Side-chain substitutions in a minibinder against a tail fiber assembly protein

The target, a tail fiber assembly protein from Limnobaculum xujianqingii, presents a site where methionines, valines and aromatic rings lie among charged side chains and exposed backbone. A binder must cover the nonpolar groups while giving partners to any polar groups it takes away from water. Here an 80-residue minibinder is varied, and each mutant is compared with the template, the best design up to that point. All structures and binding changes are computed, not measured in the laboratory.

Target sequence: MIKLKNLKPYTPEDPKFGSMVAYLQDDAGLDWYEAQKLFRPDTLKVATDNNGIIVAFEYDVSMLTPPDNFNVTEIPADEVPDDLENDGTWQIDTADKITKRILSGQEAIRVAEIEQKQRLNAVTALIDPLFDAVDLGIATADEKQRYDELRKYRVLLSRVDISKAPDIDWPEVP

Starting binder and first template: MEKKYQYLWFRVKDEDGDPVWVAVEVDFENKDVDFKNVYIRKYNDDGYFVDYYDDADVLEDYISPEDIEAIKEDVREYLQ

Predicted structure:
């Protein structure tokens, strides 16, 4: 199991992909692209901050955004929680396990703000084409019903009080 | 199983001057540098993802056509 600590930008003496590619090295001076070859293909590659909070993860390590100022470890796939998300609520503990963390009050509000924005953006993307059909008078009865349901959901969603995080009663998606 | 593809990452700026990450896919098996699959990612101040994009048509919004060709030449030389 490979661990890389404190990856930082550097300029290699012989940059194999040219000077425009982002290069990093860990505390031991191991190049990030060379380190990628050392990971097992069947593990989850996890980037963490110095407190162990997960900031990114990928099974294909080359799709991991360059982990500038982060640590990287690999976790066996059978140890990865089914509900793992990149939302700041997960950590690597001192036993090298992925565990859920308890957020501070301010952190919980920030997570809820992101969730509300994401849900608002998603429902708006569904409403926009239905609006055109309704506005032009060519909507089917099913399209009009869906349009009305989604707009009602969007209103309820916009009224969610995120200051009550983490105890938020999200409206059900229609 | 043999890995066929590698993503290469670039740190660039958007039109507001904010830093973003761009990734391009390189086909190591066929030695093809066509940049069909492109990802755009931004991190918030806490180091978490804020946005995810998977749109190959947007590469020229971030990297000039001249720089794109220079990157392709560097990668082709490495693959030789």
């Amino acid at each position: 199991m490979i661990k890389l600590k404190n990856l930082k930008p550097y300029t290699p003496e012989d940059p194999k992909f040219g000077s425009m590619v982002a290069y990093l090295q860990d505390d031991a001076g191991l190049d990030w692209y060379e380190a990628q070859k050392l990971f097992r293909p069947d593990t989850l590659k996890v980037a963490t901050d110095n407190n162990g909070i997960i900031v990114a993860f990928e099974y294909d390590v080359s799709m991991l955004t360059p982990p500038d100022n982060f640590n990287v470890t690999e976790i066996p796939a059978d140890e990865v929680p089914d509900d793992l998300e990149n939302d700041g609520t997960w950590q690597i503990d001192t036993a090298d396990k992925i565990t859920k963390r308890i957020l501070s009050g301010q952190e919980a509000i920030r997570v809820a703000e992101i969730e509300q924005k994401q849900r608002l953006n998603a429902v708006t993307a569904l409403i926009d084409p239905l609006f055109d059909a309704v506005d032009l008078g060519i909507a089917t009865a099913d399209e009009k019903q869906r349009y009305d349901e989604l707009r009602k959901y969007r209103v309820l969603l916009s009224r969610v009080d995120i200051s009550k995080a983490p105890d938020i009663d999200w409206p059900e998606v229609p | 199983m043999e890995k066929k593809y590698q993503y290469l990452w670039f740190r660039v700026k958007d039109e507001d001057g904010d830093p973003v990450w761009v990734a391009v896919e390189v086909d190591f098996e066929n030695k093809d540098v066509d940049f069909k699959n492109v990802y755009i990612r931004k991190y918030n101040d806490d180091g978490y993802f804020v946005d995810y994009y998977d749109d190959a048509d947007v590469l020229e919004d971030y990297i000039s056509p001249e720089d794109i060709e220079a990157i392709k030449e560097d990668v082709r030389e490495y693959l030789q």

L8I alters a first-strand leucine that rests against target F17, V21 and Y33. It is probably a neutral change, and the template stands. Isoleucine keeps F17 and V21 but loses Y33, suggesting that the pocket accepts a different aliphatic shape of equal size.

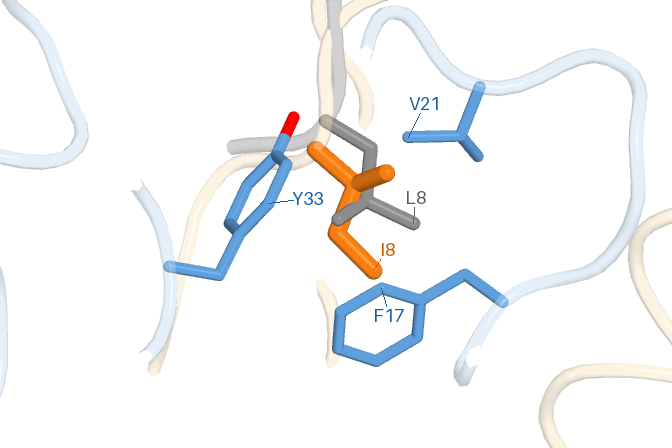
L8I with target F17, V21 and Y33, showing old side chains in gray, new ones in orange and target residues in blue, as in all close-ups. The close-ups each come from a single predicted structure, whose polar contacts are dashed; the discussion ignores those that don't recur across predictions.

Y7F/L8F/R41H changes the same leucine, a tyrosine lying on target S62 and M63, and a third-strand arginine that pairs with target E58 and hydrogen-bonds to T65 and the M63 backbone. Its predicted affinity comes out behind the template's, and it is dropped. The model cannot place this mutant reliably, so its contacts offer no explanation.

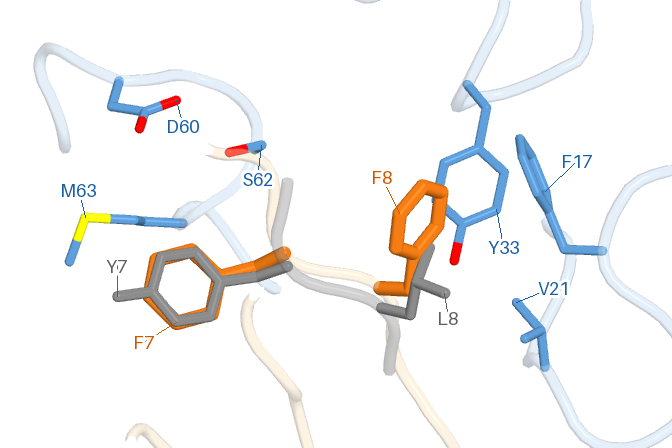
Y7F and L8F with target F17, V21, Y33, S62 and M63.

A23L/D46L/D51L replaces two strand residues without steady target contacts and a loop aspartate, D46, salt-bridged to target R110. The sequence is predicted to bind more tightly and becomes the template. L23 meets target M63, L46 meets V111, and L51 lies on T65 while its backbone bonds to V55 and N86. Added nonpolar burial and backbone pairing plausibly outweigh the lost salt bridge, though the three contributions cannot be separated.

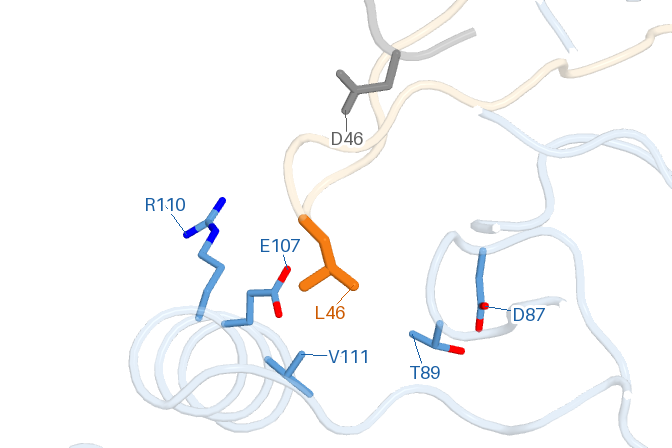
D46L with target E107, R110 and V111, the old binder superimposed on the new pose.

D74N alters a second-helix aspartate that touches target M20 and hydrogen-bonds to its backbone. The change is probably neutral and is not kept. Asparagine bonds to the backbone of target F17, S19 and M20, so a short polar group seems sufficient here, charged or not.

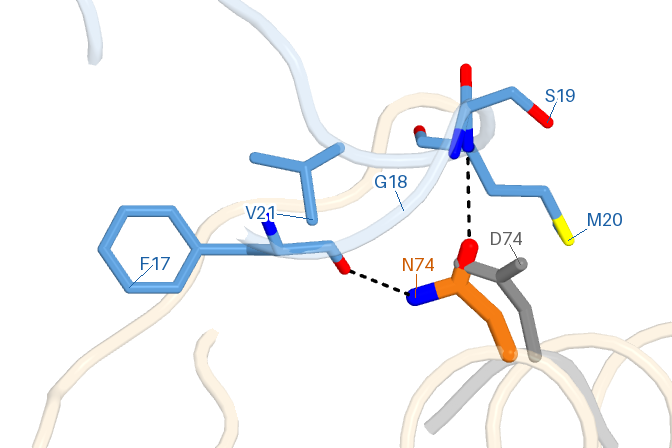
D74N with the target loop from F17 to V21.

L8F/R11M/L46Q changes L8 in its pocket, first-strand R11, which pairs with target D68, and L46 on target V111. Modelled affinity falls far behind, and the template stays. F8 retains the pocket contacts, M11 only grazes target A22, and Q46 lies against R110. Losing both a salt bridge and a nonpolar contact may contribute.

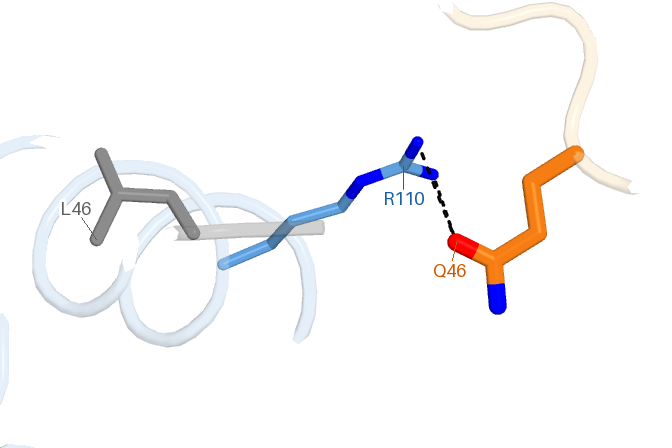
L46Q with target R110, the old binder superimposed on the new pose.

L8F alone tests the leucine against target F17, V21 and Y33. It is predicted to bind more loosely, though less drastically than the preceding mutant, and is discarded. Phenylalanine touches the same three residues. Since isoleucine is tolerated, the ring may be too bulky to fit comfortably.

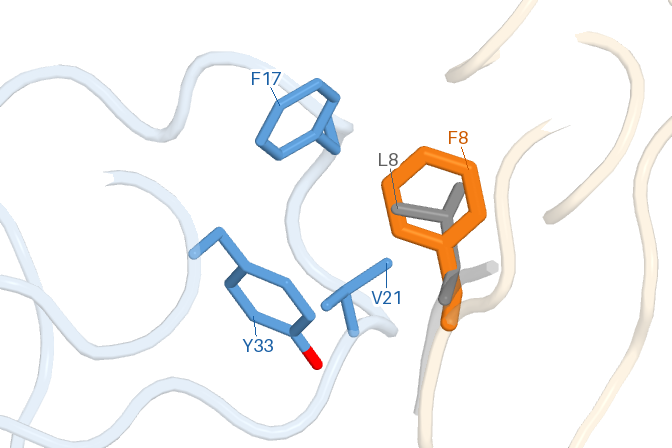
L8F with target F17, V21 and Y33.

L23Y replaces the second-strand leucine on target M63. This is probably a worse binder, so L23 remains. Tyrosine scarcely reaches the methionine, suggesting that its long, rigid side chain cannot settle where leucine does.

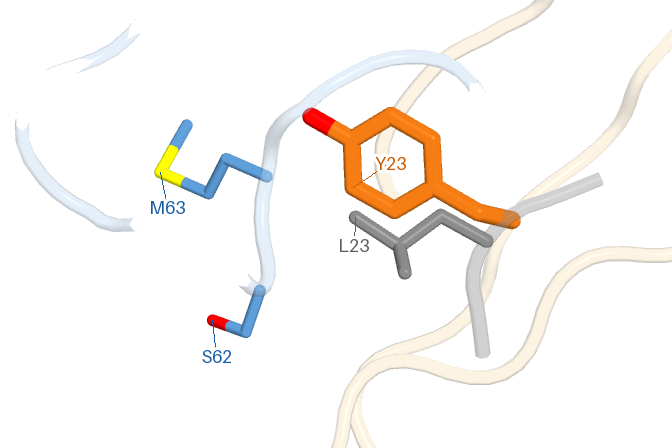
L23Y with target S62 and M63.

Y7I replaces the first-strand ring covering target S62 and M63. Predicted affinity comes out even, and the template is unchanged. Isoleucine keeps only S62, so the ring's contact with M63 appears dispensable, perhaps because binder L23 also covers that residue.

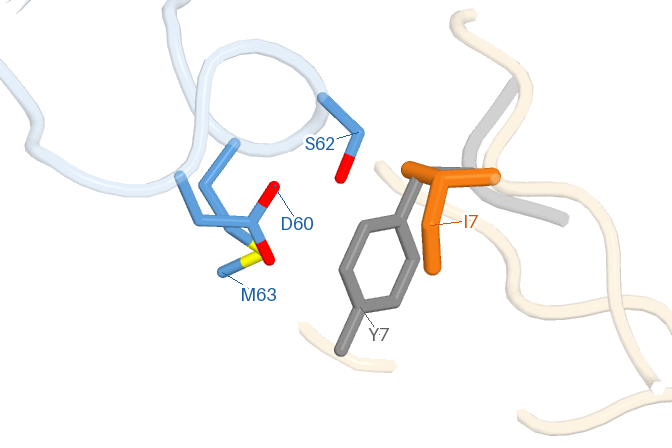
Y7I with target D60, S62 and M63.

F10M/R11Y/D74E alters a first-strand phenylalanine on target M20 and V21, the arginine paired with target D68, and the aspartate bonded to the M20 backbone. The sequence is expected to bind more loosely and is set aside. M10 keeps both neighbors, Y11 merely brushes target M20, and E74 bonds to S19 instead of the M20 backbone. Either lost polar interaction could matter, as could the missing ring.

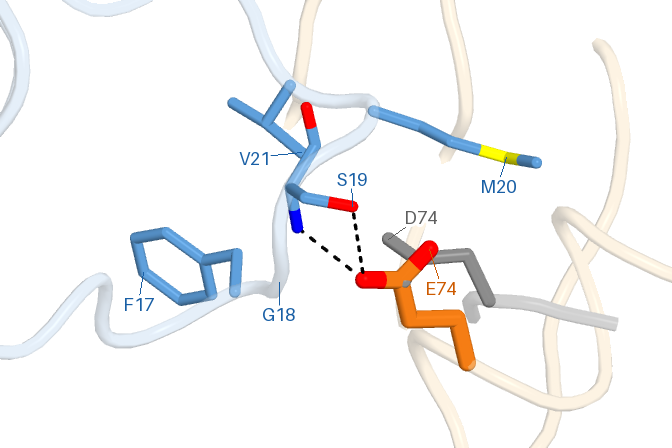
D74E with the target loop from F17 to V21.

F49I replaces a fourth-strand phenylalanine touching target F70. The change is probably neutral and is not adopted. Isoleucine leaves F70 and only grazes target V55, implying that the aromatic contact contributes little.

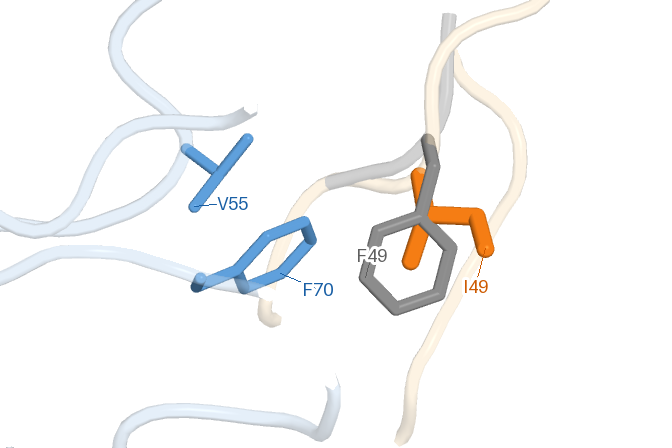
F49I with target V55 and F70.

W9L replaces a first-strand tryptophan that spans target M63 through P66 and hydrogen-bonds to the S62 backbone, while its own backbone bonds to target A22 and Y33. Predicted affinity comes out ahead, and this mutant becomes the template. Leucine preserves the bonds to A22 and Y33 and nestles against A22 and T65. The smaller side chain may let the strand seat more easily despite having fewer neighbors.

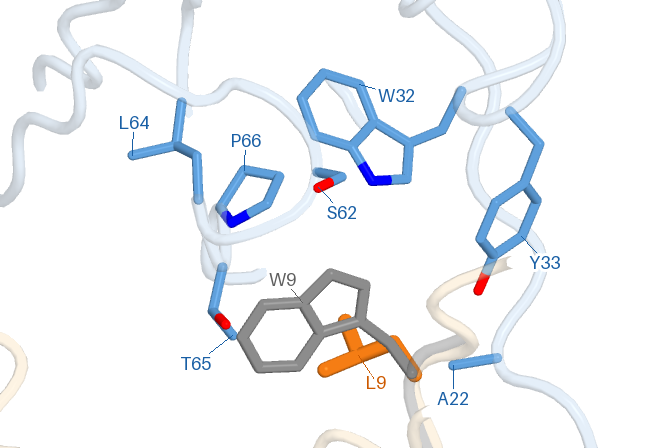
W9L with target A22, Y33, S62, L64, T65 and P66.

F49V revisits the phenylalanine, which now touches target P67 and F70. Modelled binding is about as tight as before, and the template stands. Valine makes only glancing contact with target V55 and F70, again suggesting that the ring is optional.

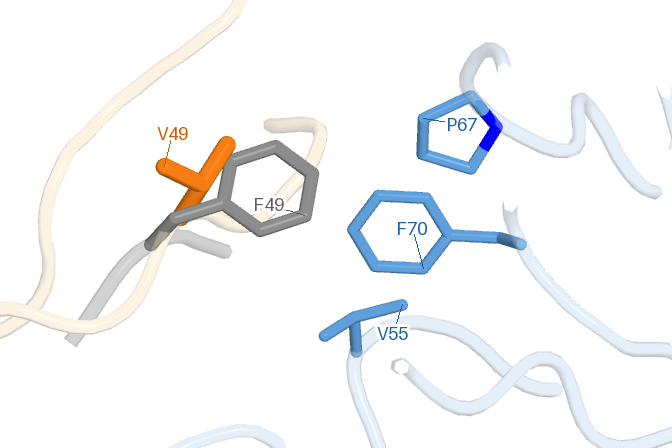
F49V with target V55, P67 and F70.

R11W/N44H/D74F changes the partner of target D68, a loop asparagine bonded to the target D87 backbone, and the aspartate now hydrogen-bonded to target S19 and M20. This is probably a much worse binder and is rejected. W11 skims target M20 and A22, H44 makes no lasting contact, and F74 lies on F17, G18 and M20 without hydrogen bonds. The combined loss of polar interactions is a likely cause.

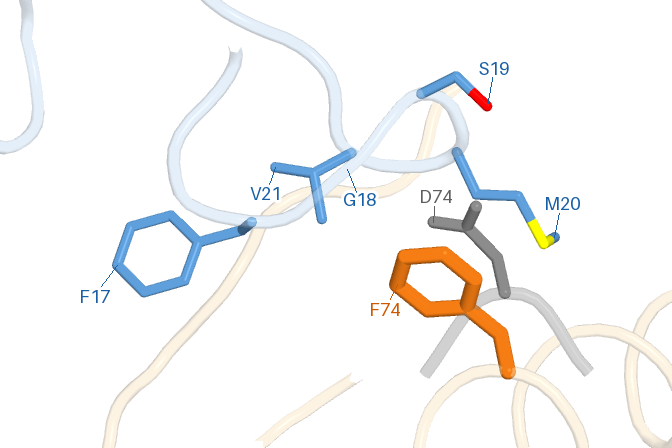
D74F with the target loop from F17 to V21.

F28Y adds a hydroxyl to a loop residue with no steady target contact in this template. Computed affinity comes out ahead, and the mutant becomes the template. Tyrosine touches target F17 only lightly, so the contacts do not explain the gain.

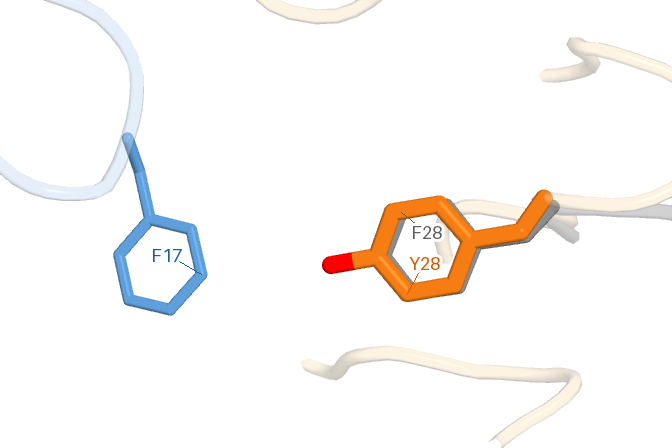
F28Y with target F17.

A70I enlarges a second-helix alanine resting on target M20. The sequence is predicted to bind far more loosely, and alanine stays. Isoleucine still touches M20, but binder D74 loses its contact with target G18 and its hydrogen bonds to S19. The branched side chain probably holds the helix away from this loop.

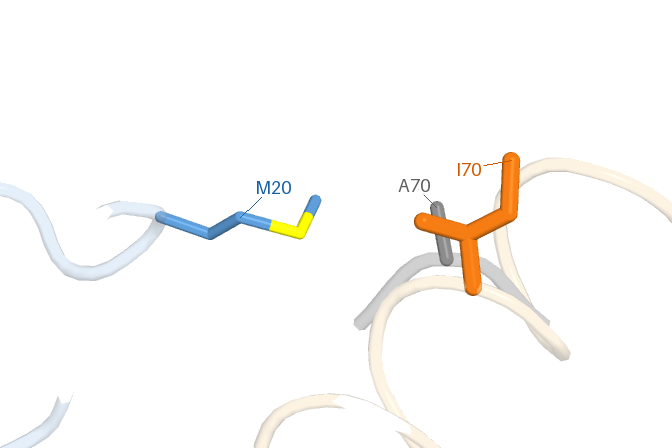
A70I with target M20.

D45E lengthens a loop aspartate lying against target R110. The change is probably neutral and is not retained. Glutamate forms a salt bridge and a backbone hydrogen bond with R110 and reaches target I114. The cost of desolvating and ordering these flexible side chains may cancel the benefit.

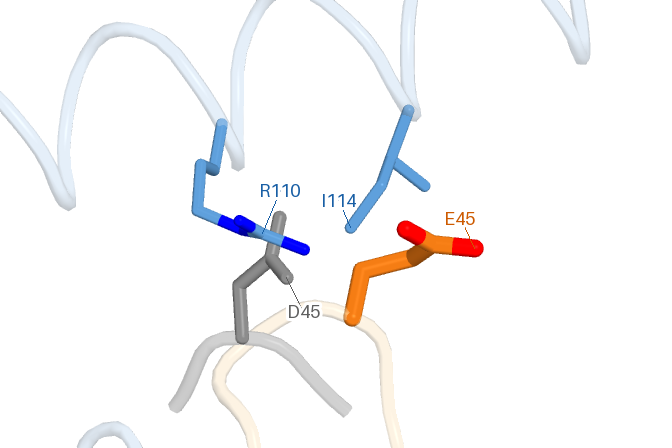
D45E with target R110 and I114.

L8I/Y48L/V50I alters the pocket leucine and two fourth-strand residues. Y48 lies on target P67 and F70, while V50 touches P67 and bonds through its backbone to V55 and N86. Predicted affinity comes out far behind, and the template is kept. I8 retains all three pocket contacts, L48 shifts to target I53 and G88, and I50 loses its backbone bonds. Because L8I is neutral on the first template, disturbed fourth-strand pairing is the likelier cause.

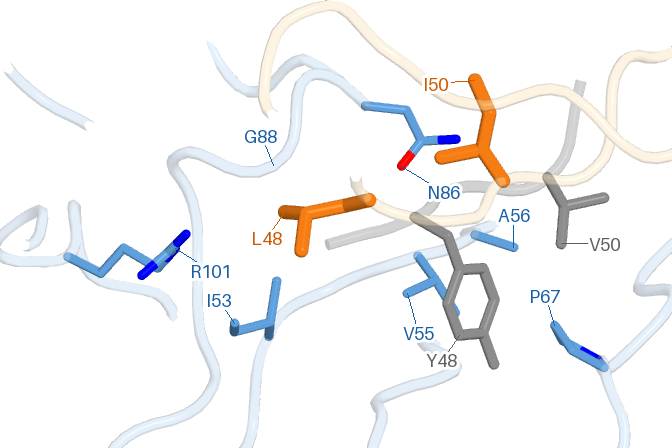
Y48L and V50I with target I53, V55, P67, N86 and G88.

The best design overall carries W9L/A23L/F28Y/D46L/D51L. It is predicted to bind far better than the start, with a confidently modelled interface.

Final sequence: MEKKYQYLLFRVKDEDGDPVWVLVEVDYENKDVDFKNVYIRKYNDLGYFVLYYDDADVLEDYISPEDIEAIKEDVREYLQ

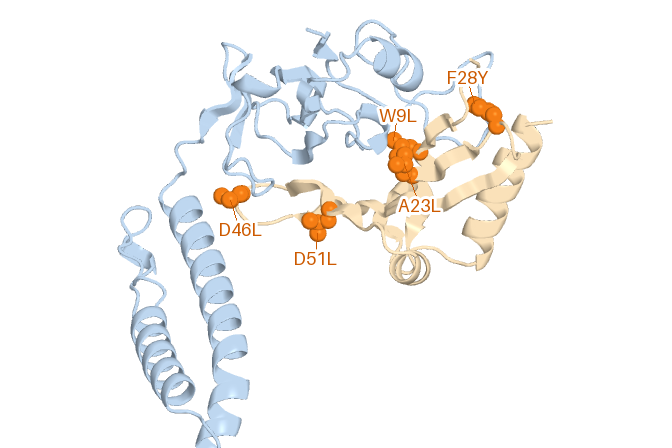
The final complex, with the target in pale blue, the binder in pale orange and side chains that differ from the start as orange spheres.

The predictions favor a binder anchored by backbone pairing, from binder position 9 to target A22 and from position 50 to target V55, with medium-sized nonpolar side chains nearby. Leucine is preferred to phenylalanine at binder position 8, against target F17, V21 and Y33, to tryptophan at 9, against A22 and T65, and to tyrosine at 23, against M63. Leucines at 46 and 51 are supported only as part of a group, and tyrosine at 28 is favored for unclear reasons. Binder positions 7 and 49 tolerate smaller aliphatic residues.

Along the target loop around M20, the predictions favor a small residue at binder position 70 and a short hydrogen-bonding one, aspartate or asparagine, at 74. Binder F10, Y48, V50 and the R11 salt bridge to target D68 are sensible to preserve, although they are changed only in combinations. Extra bulk at binder positions 8, 23 and 70 is best avoided, and an added salt bridge to target R110 brings no predicted gain.